The target is a BrxA/BrxB family bacilliredoxin from Rhodohalobacter.

Target sequence: MQFGFGVGPDTSWMREELTDLGVEELKTPEDVDRIMKEYNQGTMLMVINSVCGCAAGNARPAVGLSLEKAENKPNHMVTVFAGQDKEATARAREYFSEYPPSSPAFAFFVDGEIKAMIPRHRIEGRTKEEVAEDLLMVYNAFSGEDAE

Starting nanobody, numbered sequentially along the chain: QVQLQESGGGLVQAGGSLRLSCAASGNTDEIFSIGWYRQAPGKERELVASINTFYIPHYADSVKGRFTISRDNAKNTVYLQMNSLKPEDTAVYYCAATLNKKLIKREITEEDMDYWGQGTQVTVSS

This is the structural model for those sequences.
Amino acid sequence: MQFGFGVGPDTSWMREELTDLGVEELKTPEDVDRIMKEYNQGTMLMVINSVCGCAAGNARPAVGLSLEKAENKPNHMVTVFAGQDKEATARAREYFSEYPPSSPAFAFFVDGEIKAMIPRHRIEGRTKEEVAEDLLMVYNAFSGEDAE
Amino acid sequence: QVQLQESGGGLVQAGGSLRLSCAASGNTDEIFSIGWYRQAPGKERELVASINTFYIPHYADSVKGRFTISRDNAKNTVYLQMNSLKPEDTAVYYCAATLNKKLIKREITEEDMDYWGQGTQVTVSS
């Protein structure tokens, strides 16, 4: 069954849940490389998006909740879509290859270096409020006065 | 409910390297932070390094740049890579874990640990 006219499965709403929050989509390996070079100062949240129910029910809603409550928001927010934009996702994972592949997940960079990972097992089986609490902990750990 | 088993200790010459492992079993999904303390003869036990469920590490000043902590969730194991070892690193090294989610930024103390391993001896000869 087609999702939408002449295209594959409709993932637009899953992308829009993040882009409506100001999260920048990275659809190609070149997008990933450019962003890693451009956003190599300050903090960056990378959302590893997924079609799964725990992304829909927990991970993506938790981003919105975390931004509503955050005192220390990331300077930059980006996303790769695991299973959809496979080459971009694979390239992004090369920047944190010491961590097992996980989706949905959150990778957090400080000055261009991976500093924290919220893996699937911290998302699946949890409420969006609990996942947002994890995100807030990460944002706060790398705020200016608390980063050390 | 959580058990911690250390391995990898031993005798090494100054300047050498060792890697400690801490294997966790039981209700490991509840572990928020896991790490290493050490106790030298006649001294109080001190934090060496810890890593939390978000892979955020913390190090004692005395080991920064020489020791690296890492975590493999698939194996429920934490590793401490110890390079450029000095005689003053000689101690019993204990793996310890806590469930306390509020320890990301504040100093983790011995009293915050909920579980302890049995310890492994590291001896650095001059």
């Amino acid at each position: 069954m087609q999702f939408g006219f002449g295209v594959g499965p409709d993932t637009s709403w899953m992308r829009e849940e993040l882009t409506d929050l100001g999260v920048e989509e990275l659809k190609t390996p070149e997008d990933v490389d450019r962003i890693m070079k451009e956003y190599n100062q300050g903090t960056m949240l990378m959302v590893i998006n997924s079609v799964c129910g725990c992304a829909a029910g927990n991970a993506r809603p938790a981003v919105g909740l975390s931004l509503e409550k955050a005192e220390n928001k990331p300077n930059h927010m980006v996303t790769v879509f695991a299973g959809q934009d496979k080459e971009a996702t694979a390239r992004a994972r090369e920047y944190f290859s010491e961590y097992p592949p996980s989706s949905p997940a959150f990778a957090f960079f400080v000055d261009g270096e991976i500093k924290a990972m919220i893996p699937r097992h911290r998302i699946e089986g949890r409420t969006k409020e609990e996942v947002a609490e994890d995100l807030l902990m990460v944002y706060n750990a790398f705020s200016g006065e608390d980063a050390e | 409910q959580v058990q911690l088993q250390e391995s990898g200790g031993g005798l090494v010459q100054a300047g050498g390297s060792l890697r400690l492992s801490c294997a966790a079993s039981g209700n490991t999904d509840e572990i928020f932070s896991i790490g290493w303390y050490r106790q030298a003869p006649g001294k109080e036990r001190e934090l060496v390094a810890s890593i939390n469920t978000f892979y955020i590490p913390h190090y004692a000043d005395s080991v920064k740049g020489r020791f690296t902590i890492s975590r493999d969730n698939a194996k429920n194991t934490v590793y401490l890579q110890m390079n450029s070892l000095k005689p003053e690193d000689t101690a019993v090294y204990y793996c310890a874990a806590t469930l306390n989610k509020k320890l990301i930024k504040r100093e983790i103390t011995e009293e915050d640990m909920d579980y302890w391993g049995q310890g492994t001896q590291v001896t650095v000869s001059s």

Nothing here has been measured: all structures and effects on binding are computed predictions.

## Trial 1: position 56

The first replacement is I to E at position 56, in the binder's CDR2. The starting design, which serves as the baseline, has no reliable pose, so the isoleucine's partners are unknown. The variant is predicted to underperform the baseline. It also lacks a reliable pose, leaving no contacts to explain the loss.

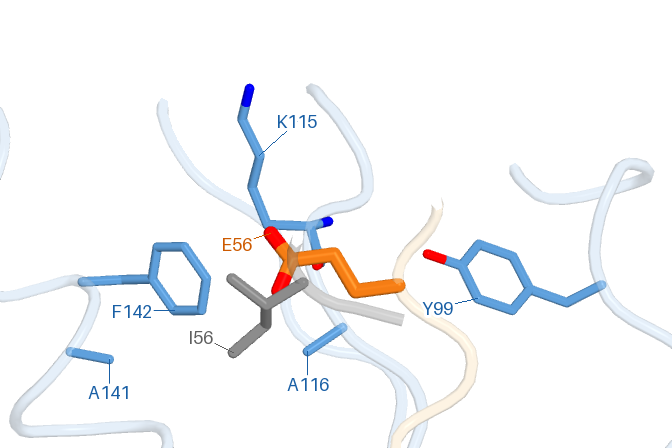
I to E at position 56 near target Y99, A116 and F142, with the old side chain gray, the new one orange and target residues blue. Here and below, any dashes link polar atoms that lie close in one sampled model; some don't hold up in repeat predictions, and the text doesn't count them.

## Trial 2: position 55

The neighboring CDR2 tyrosine, likewise without assignable contacts, changes from Y to M at position 55. Predicted binding goes down. The pose remains uncertain, so a preference for the ring over a flexible chain is only a conjecture.

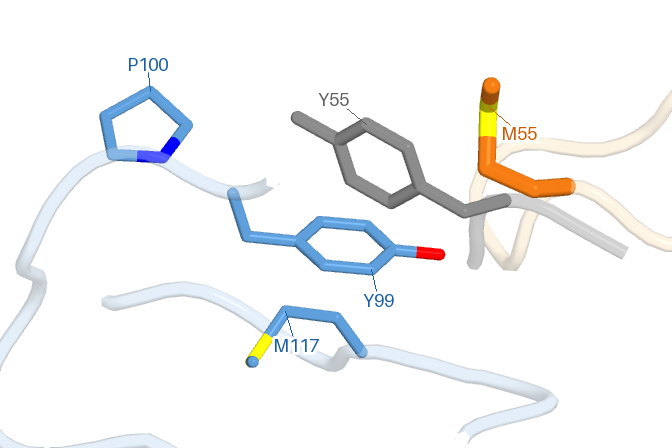
Y to M at position 55, with target Y99, P100 and M117.

## Trial 3: position 55

The same tyrosine loses its side chain altogether, Y to G at position 55. This weakens predicted affinity. Again no dependable pose emerges, though both results suggest that the tyrosine contributes something.

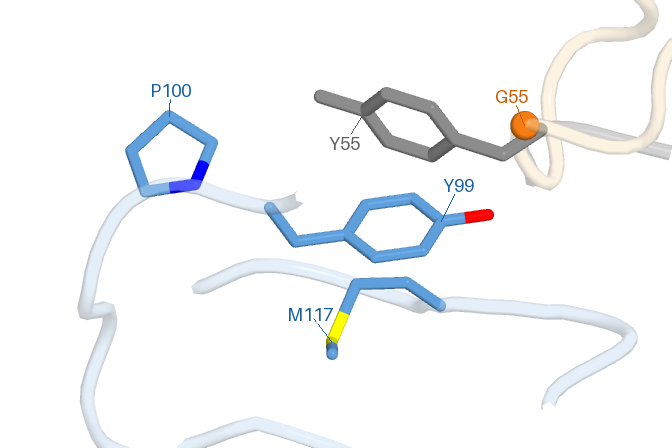
Y to G at position 55, with target Y99, P100 and M117.

## Trial 4: position 57

Next comes P to M at position 57, a CDR2 proline with no established partner. Once this replacement is made, the binder is expected to grip the target more tightly, and it becomes the baseline. A credible pose appears, with M57 against Y99 in a target loop. The longer nonpolar side chain may help, as may freeing the backbone from proline's constraint.

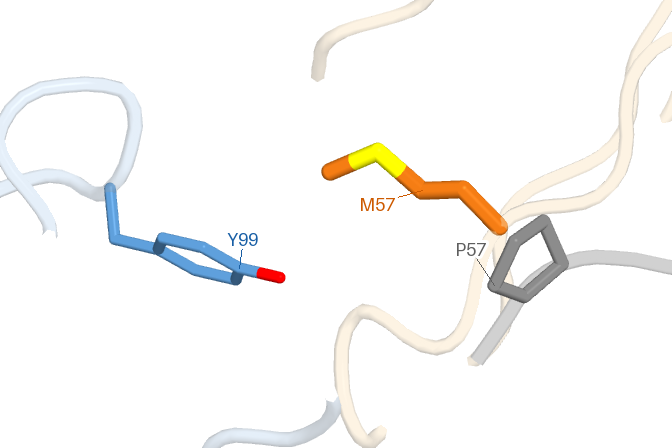
P to M at position 57, with target Y99.

## Trial 5: position 54

The replacement is F to D at position 54. This CDR2 phenylalanine forms a backbone-to-backbone hydrogen bond with target M117 and nestles among I118, R122, D134, M137 and V138. With aspartate, the modelled grip is far worse. The pose becomes unreliable, probably because a short, charged group cannot fill a largely nonpolar site and would sit near the target's acidic D134.

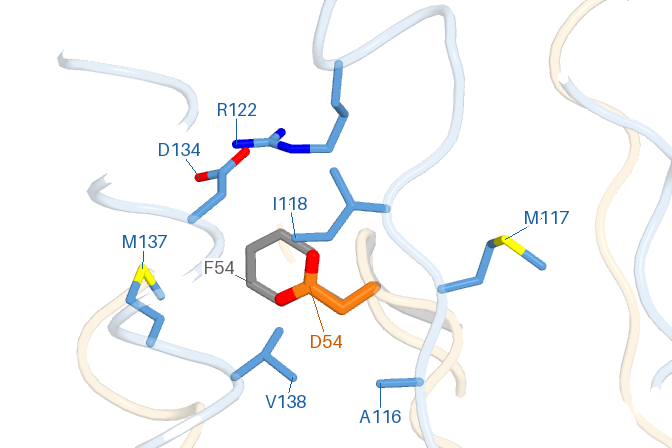
F to D at position 54, laid onto the earlier pose, with target M117, I118, R122, D134, M137 and V138.

## Trial 6: position 108

In CDR3, I to L at position 108 alters a residue with no persistent target contact. In terms of predicted binding, this is neither a gain nor a loss, and the baseline stands. Leucine also stays off the target, which may explain the indifference, although binder K105 now meets target F142.

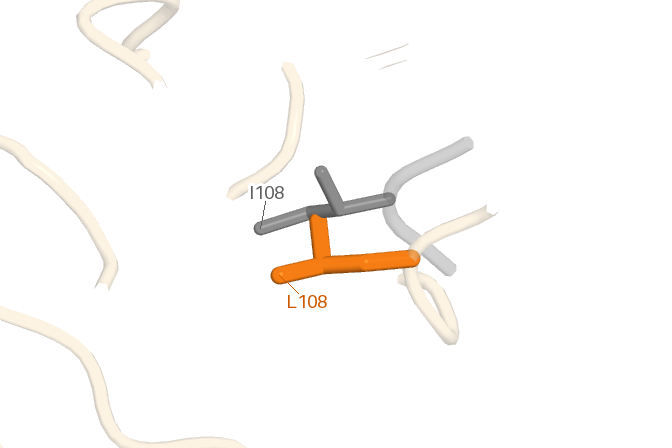
I to L at position 108, with no target residue close enough to draw.

## Trial 7: position 104

Another CDR3 residue changes, I to W at position 104. The isoleucine rests on M137 and A141 of a target helix. The variant is predicted to underperform the baseline by a wide margin. It has no trustworthy pose, perhaps because the bulky indole cannot fit against the helix.

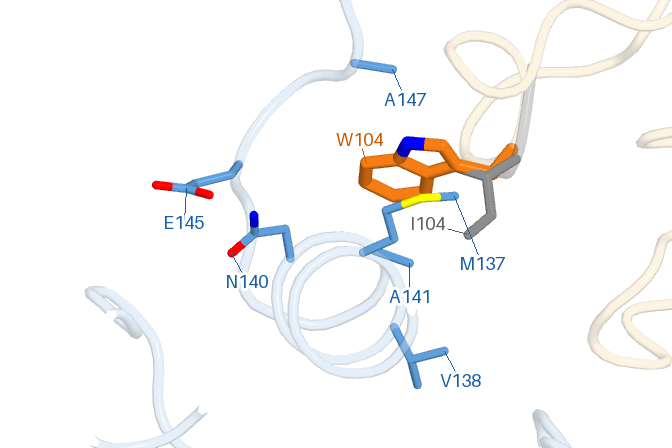
I to W at position 104, with target M137, V138, N140 and A141.

## Trial 8: positions 32 and 53

This trial combines F to T at position 32 with T to S at position 53. F32, in CDR1, contacts target M137, while T53, in CDR2, lies against target R122 and hydrogen-bonds to it. Computed binding goes down. The pose is no longer dependable; both replacements remove nonpolar surface, but their effects cannot be separated.

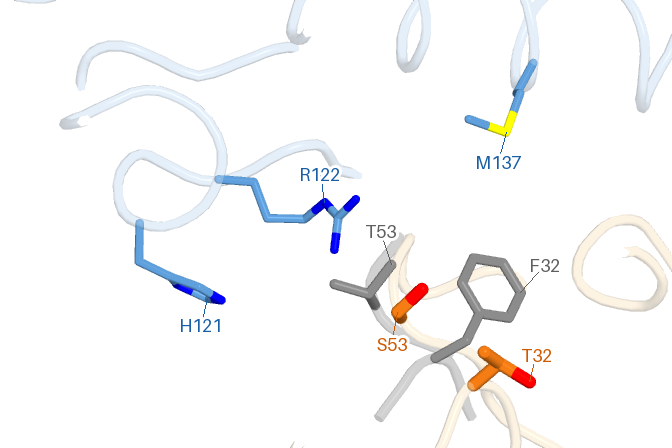
F to T at position 32 and T to S at position 53, with target H121, R122 and M137.

## Trial 9: positions 55 and 56

Y to S at position 55 accompanies I to T at position 56. The tyrosine touches target Y99, P100, M117 and P119, and the isoleucine touches A116 and F142. The pair greatly weakens predicted affinity. No reliable pose survives, plausibly because small polar residues cover these hydrophobic surfaces poorly, though neither can be blamed individually.

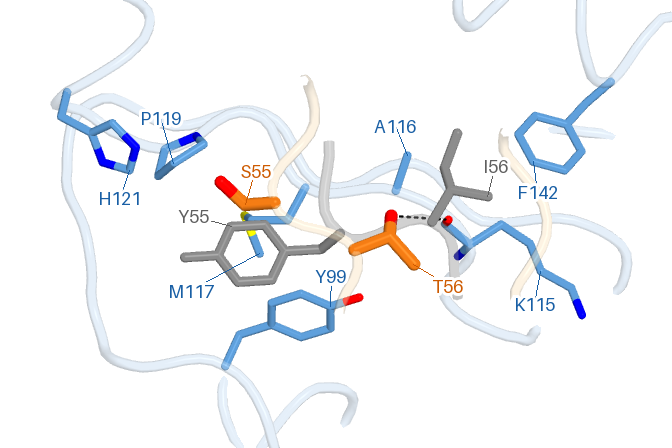
Y to S at position 55 and I to T at position 56, with target Y99, A116, M117, P119 and F142.

## Trial 10: position 53

T to V at position 53 exchanges a hydroxyl for a methyl on the residue that lies against, and hydrogen-bonds to, target R122. The binder is now expected to hold the target more tightly, and it becomes the baseline. Valine keeps the packing without the hydrogen bond, and binder K105 gains contact with target F142. Nonpolar contact with the arginine apparently matters more than the polar link.

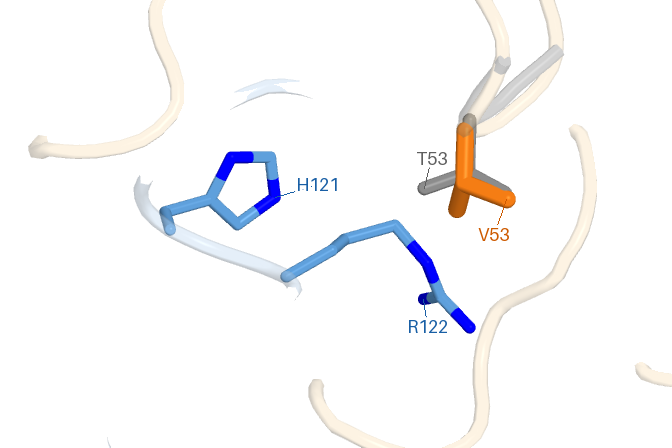
T to V at position 53, with target H121 and R122.

## Trial 11: position 54

F to D at position 54 recurs on the new baseline, where phenylalanine retains its backbone bond to target M117 and its place between I118 and the helical residues. With this replacement, the predicted grip is far worse. The pose is again lost, suggesting that V53 cannot compensate for the missing ring.

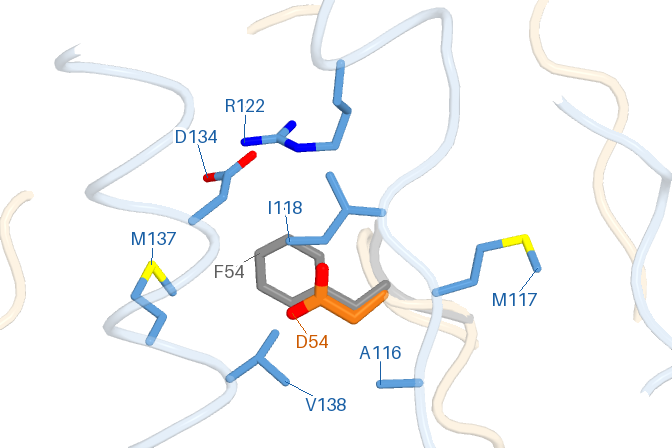
F to D at position 54, laid onto the earlier pose, with target M117, I118, R122, D134, M137 and V138.

## Trial 12: positions 55 and 104

Y to M at position 55 is paired with I to F at position 104. The tyrosine contacts target Y99, P100 and P119, and the isoleucine M137 and A141. For predicted binding, this is a step backward. F104 keeps both partners, whereas M55 retains only Y99. That shrinkage fits trial 2, although the phenylalanine may also contribute.

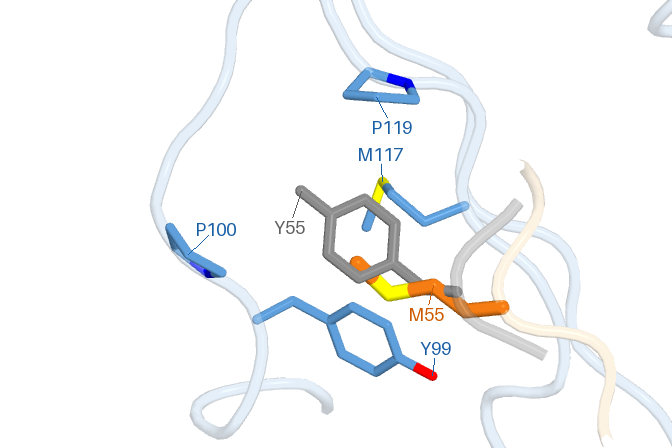
Y to M at position 55, with target Y99, P100, M117 and P119.

## Trial 13: position 104

The isoleucine on target M137 and A141 changes again, I to P at position 104. The variant is predicted to perform like the baseline, which is retained. Proline touches only A141, and binder K105 leaves target F142. Neither lost contact appears essential.

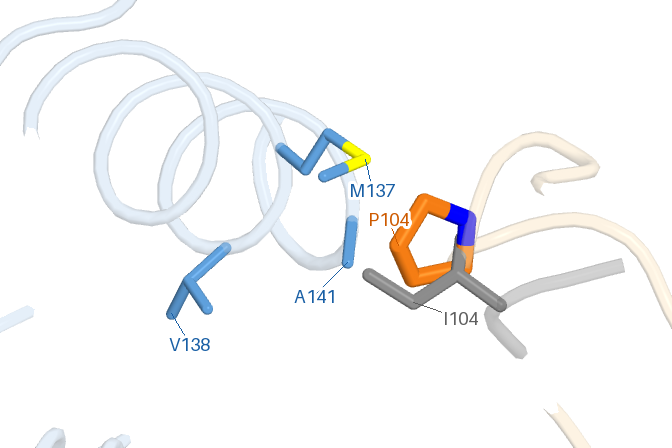
I to P at position 104, with target M137, V138 and A141.

## Trial 14: position 53

V to A at position 53 trims the side chain that leans on target R122. Modelled binding goes down. Alanine still reaches the arginine, but presumably covers less of it than branched valine does.

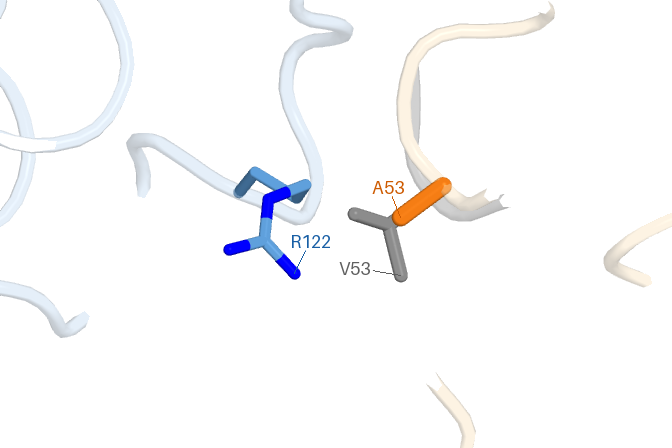
V to A at position 53, with target R122.

## Trial 15: positions 54 and 55

F to G at position 54 and Y to S at position 55 remove adjacent rings. The first occupies the site around target I118 and V138; the second contacts Y99, P100 and P119. Predicted affinity falls sharply. The pose is unresolved, and although glycine could still form the backbone bond to target M117, that bond probably needs side-chain packing around it.

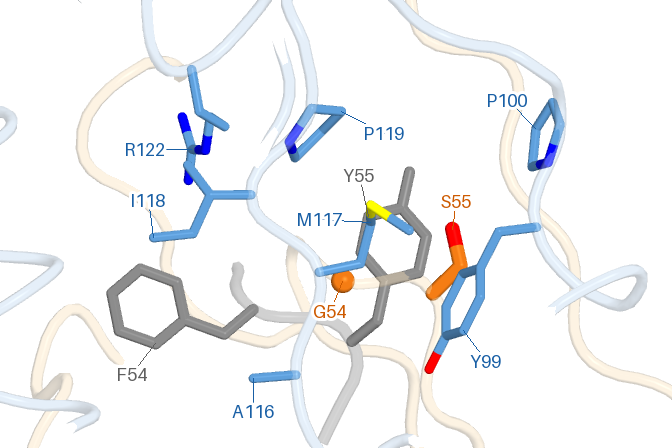
F to G at position 54 and Y to S at position 55, with target Y99, M117, I118, P119 and R122.

## Trial 16: positions 104 and 109

Both replacements lie in CDR3: I to K at position 104 and T to R at position 109. The isoleucine rests on target M137 and A141, while the threonine has no lasting contact. Once both are made, the binder is expected to grip more tightly, and it becomes the baseline.

K104 only grazes target N140 and A141, and R109 makes no stable contact. Elsewhere, binder L103 settles onto M137 and A141, Y55 gains M117, and K105 leaves F142. The gain may reflect this repacking, or added positive charge near the target's acidic C-terminus, but neither replacement can be credited alone.

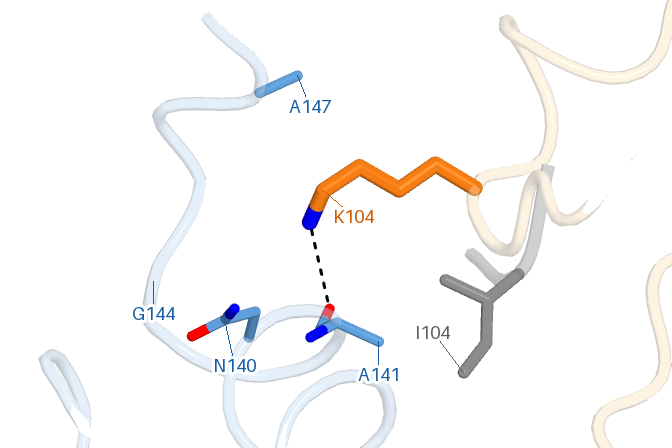
I to K at position 104, with the old binder laid onto the new pose, near target N140 and A141.

## Trial 17: position 105

K to R at position 105 preserves the charge of a CDR3 residue that now has no consistent partner. With arginine, the computed grip is worse. R105 brushes target E145, while binder L103 loses target A141, so a marginal contact may come at the expense of better packing.

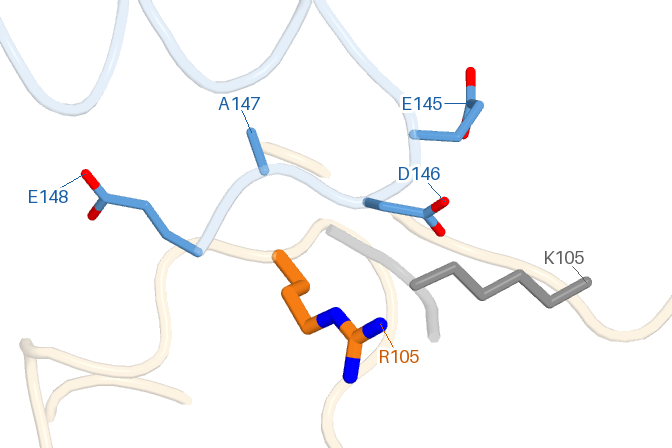
K to R at position 105, with the old binder laid onto the new pose, near target E145, D146 and E148.

## Trial 18: positions 55 and 108

Y to W at position 55 is combined with I to L at position 108. The tyrosine touches target Y99 and M117; the isoleucine has no regular partner. In predicted binding, this is a large step backward. W55 keeps Y99 but trades M117 for P100, L108 stays clear, and binder framework residue N73 loses target H121. Since leucine alone was neutral on an earlier baseline, the larger ring is the likelier cause.

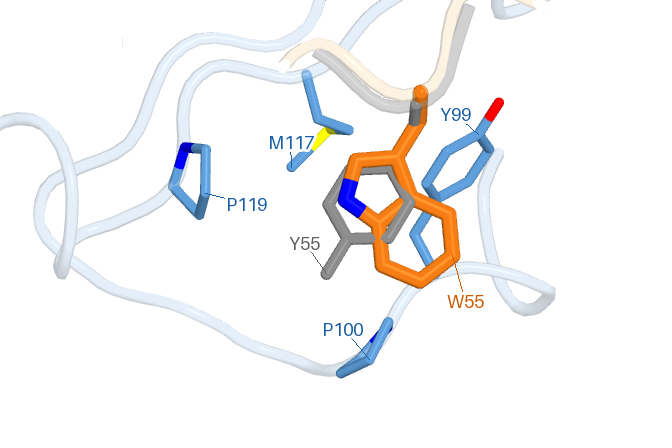
Y to W at position 55, with target Y99, P100, M117 and P119.

## What the predictions favor

The best design, from trial 16, carries M57, V53, K104 and R109. It is predicted to bind far better than the start, with moderate confidence in the interface.

Final sequence: QVQLQESGGGLVQAGGSLRLSCAASGNTDEIFSIGWYRQAPGKERELVASINVFYIMHYADSVKGRFTISRDNAKNTVYLQMNSLKPEDTAVYYCAATLNKKLKKREIREEDMDYWGQGTQVTVSS

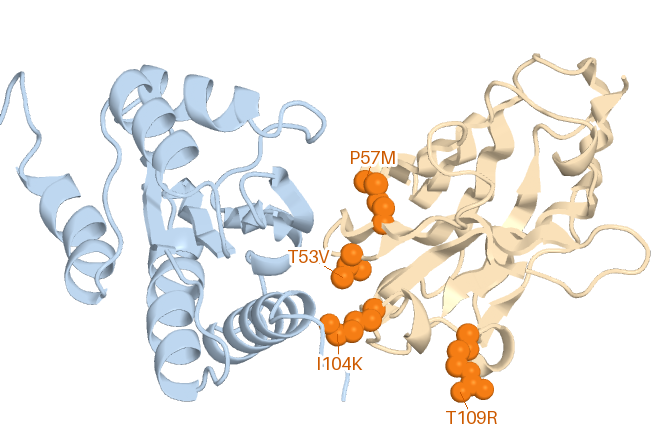
The final complex, target pale blue and binder pale orange, with side chains that differ from the start as orange spheres.

The predictions favor a largely hydrophobic interface centered on CDR2. Binder F54 sits between the target's strand and helices, bonding through its backbone to M117. Beside it, position 53 prefers branched, nonpolar valine against target R122, position 55 tyrosine against Y99 and M117, and position 56 a hydrophobic residue against A116 and F142. Methionine is favored over proline at 57, although its Y99 contact is not evident in the final model. Binder F32, K101 and L103 cover target M137, with L103 also reaching A141, and N73 meets H121.

Position 104 is more permissive, accepting proline or, together with R109, lysine. The models argue against tryptophan there, aspartate at 54, glutamate at 56, alanine at 53, arginine at 105, and exchanging Y55 for either a smaller side chain or, probably, a larger ring.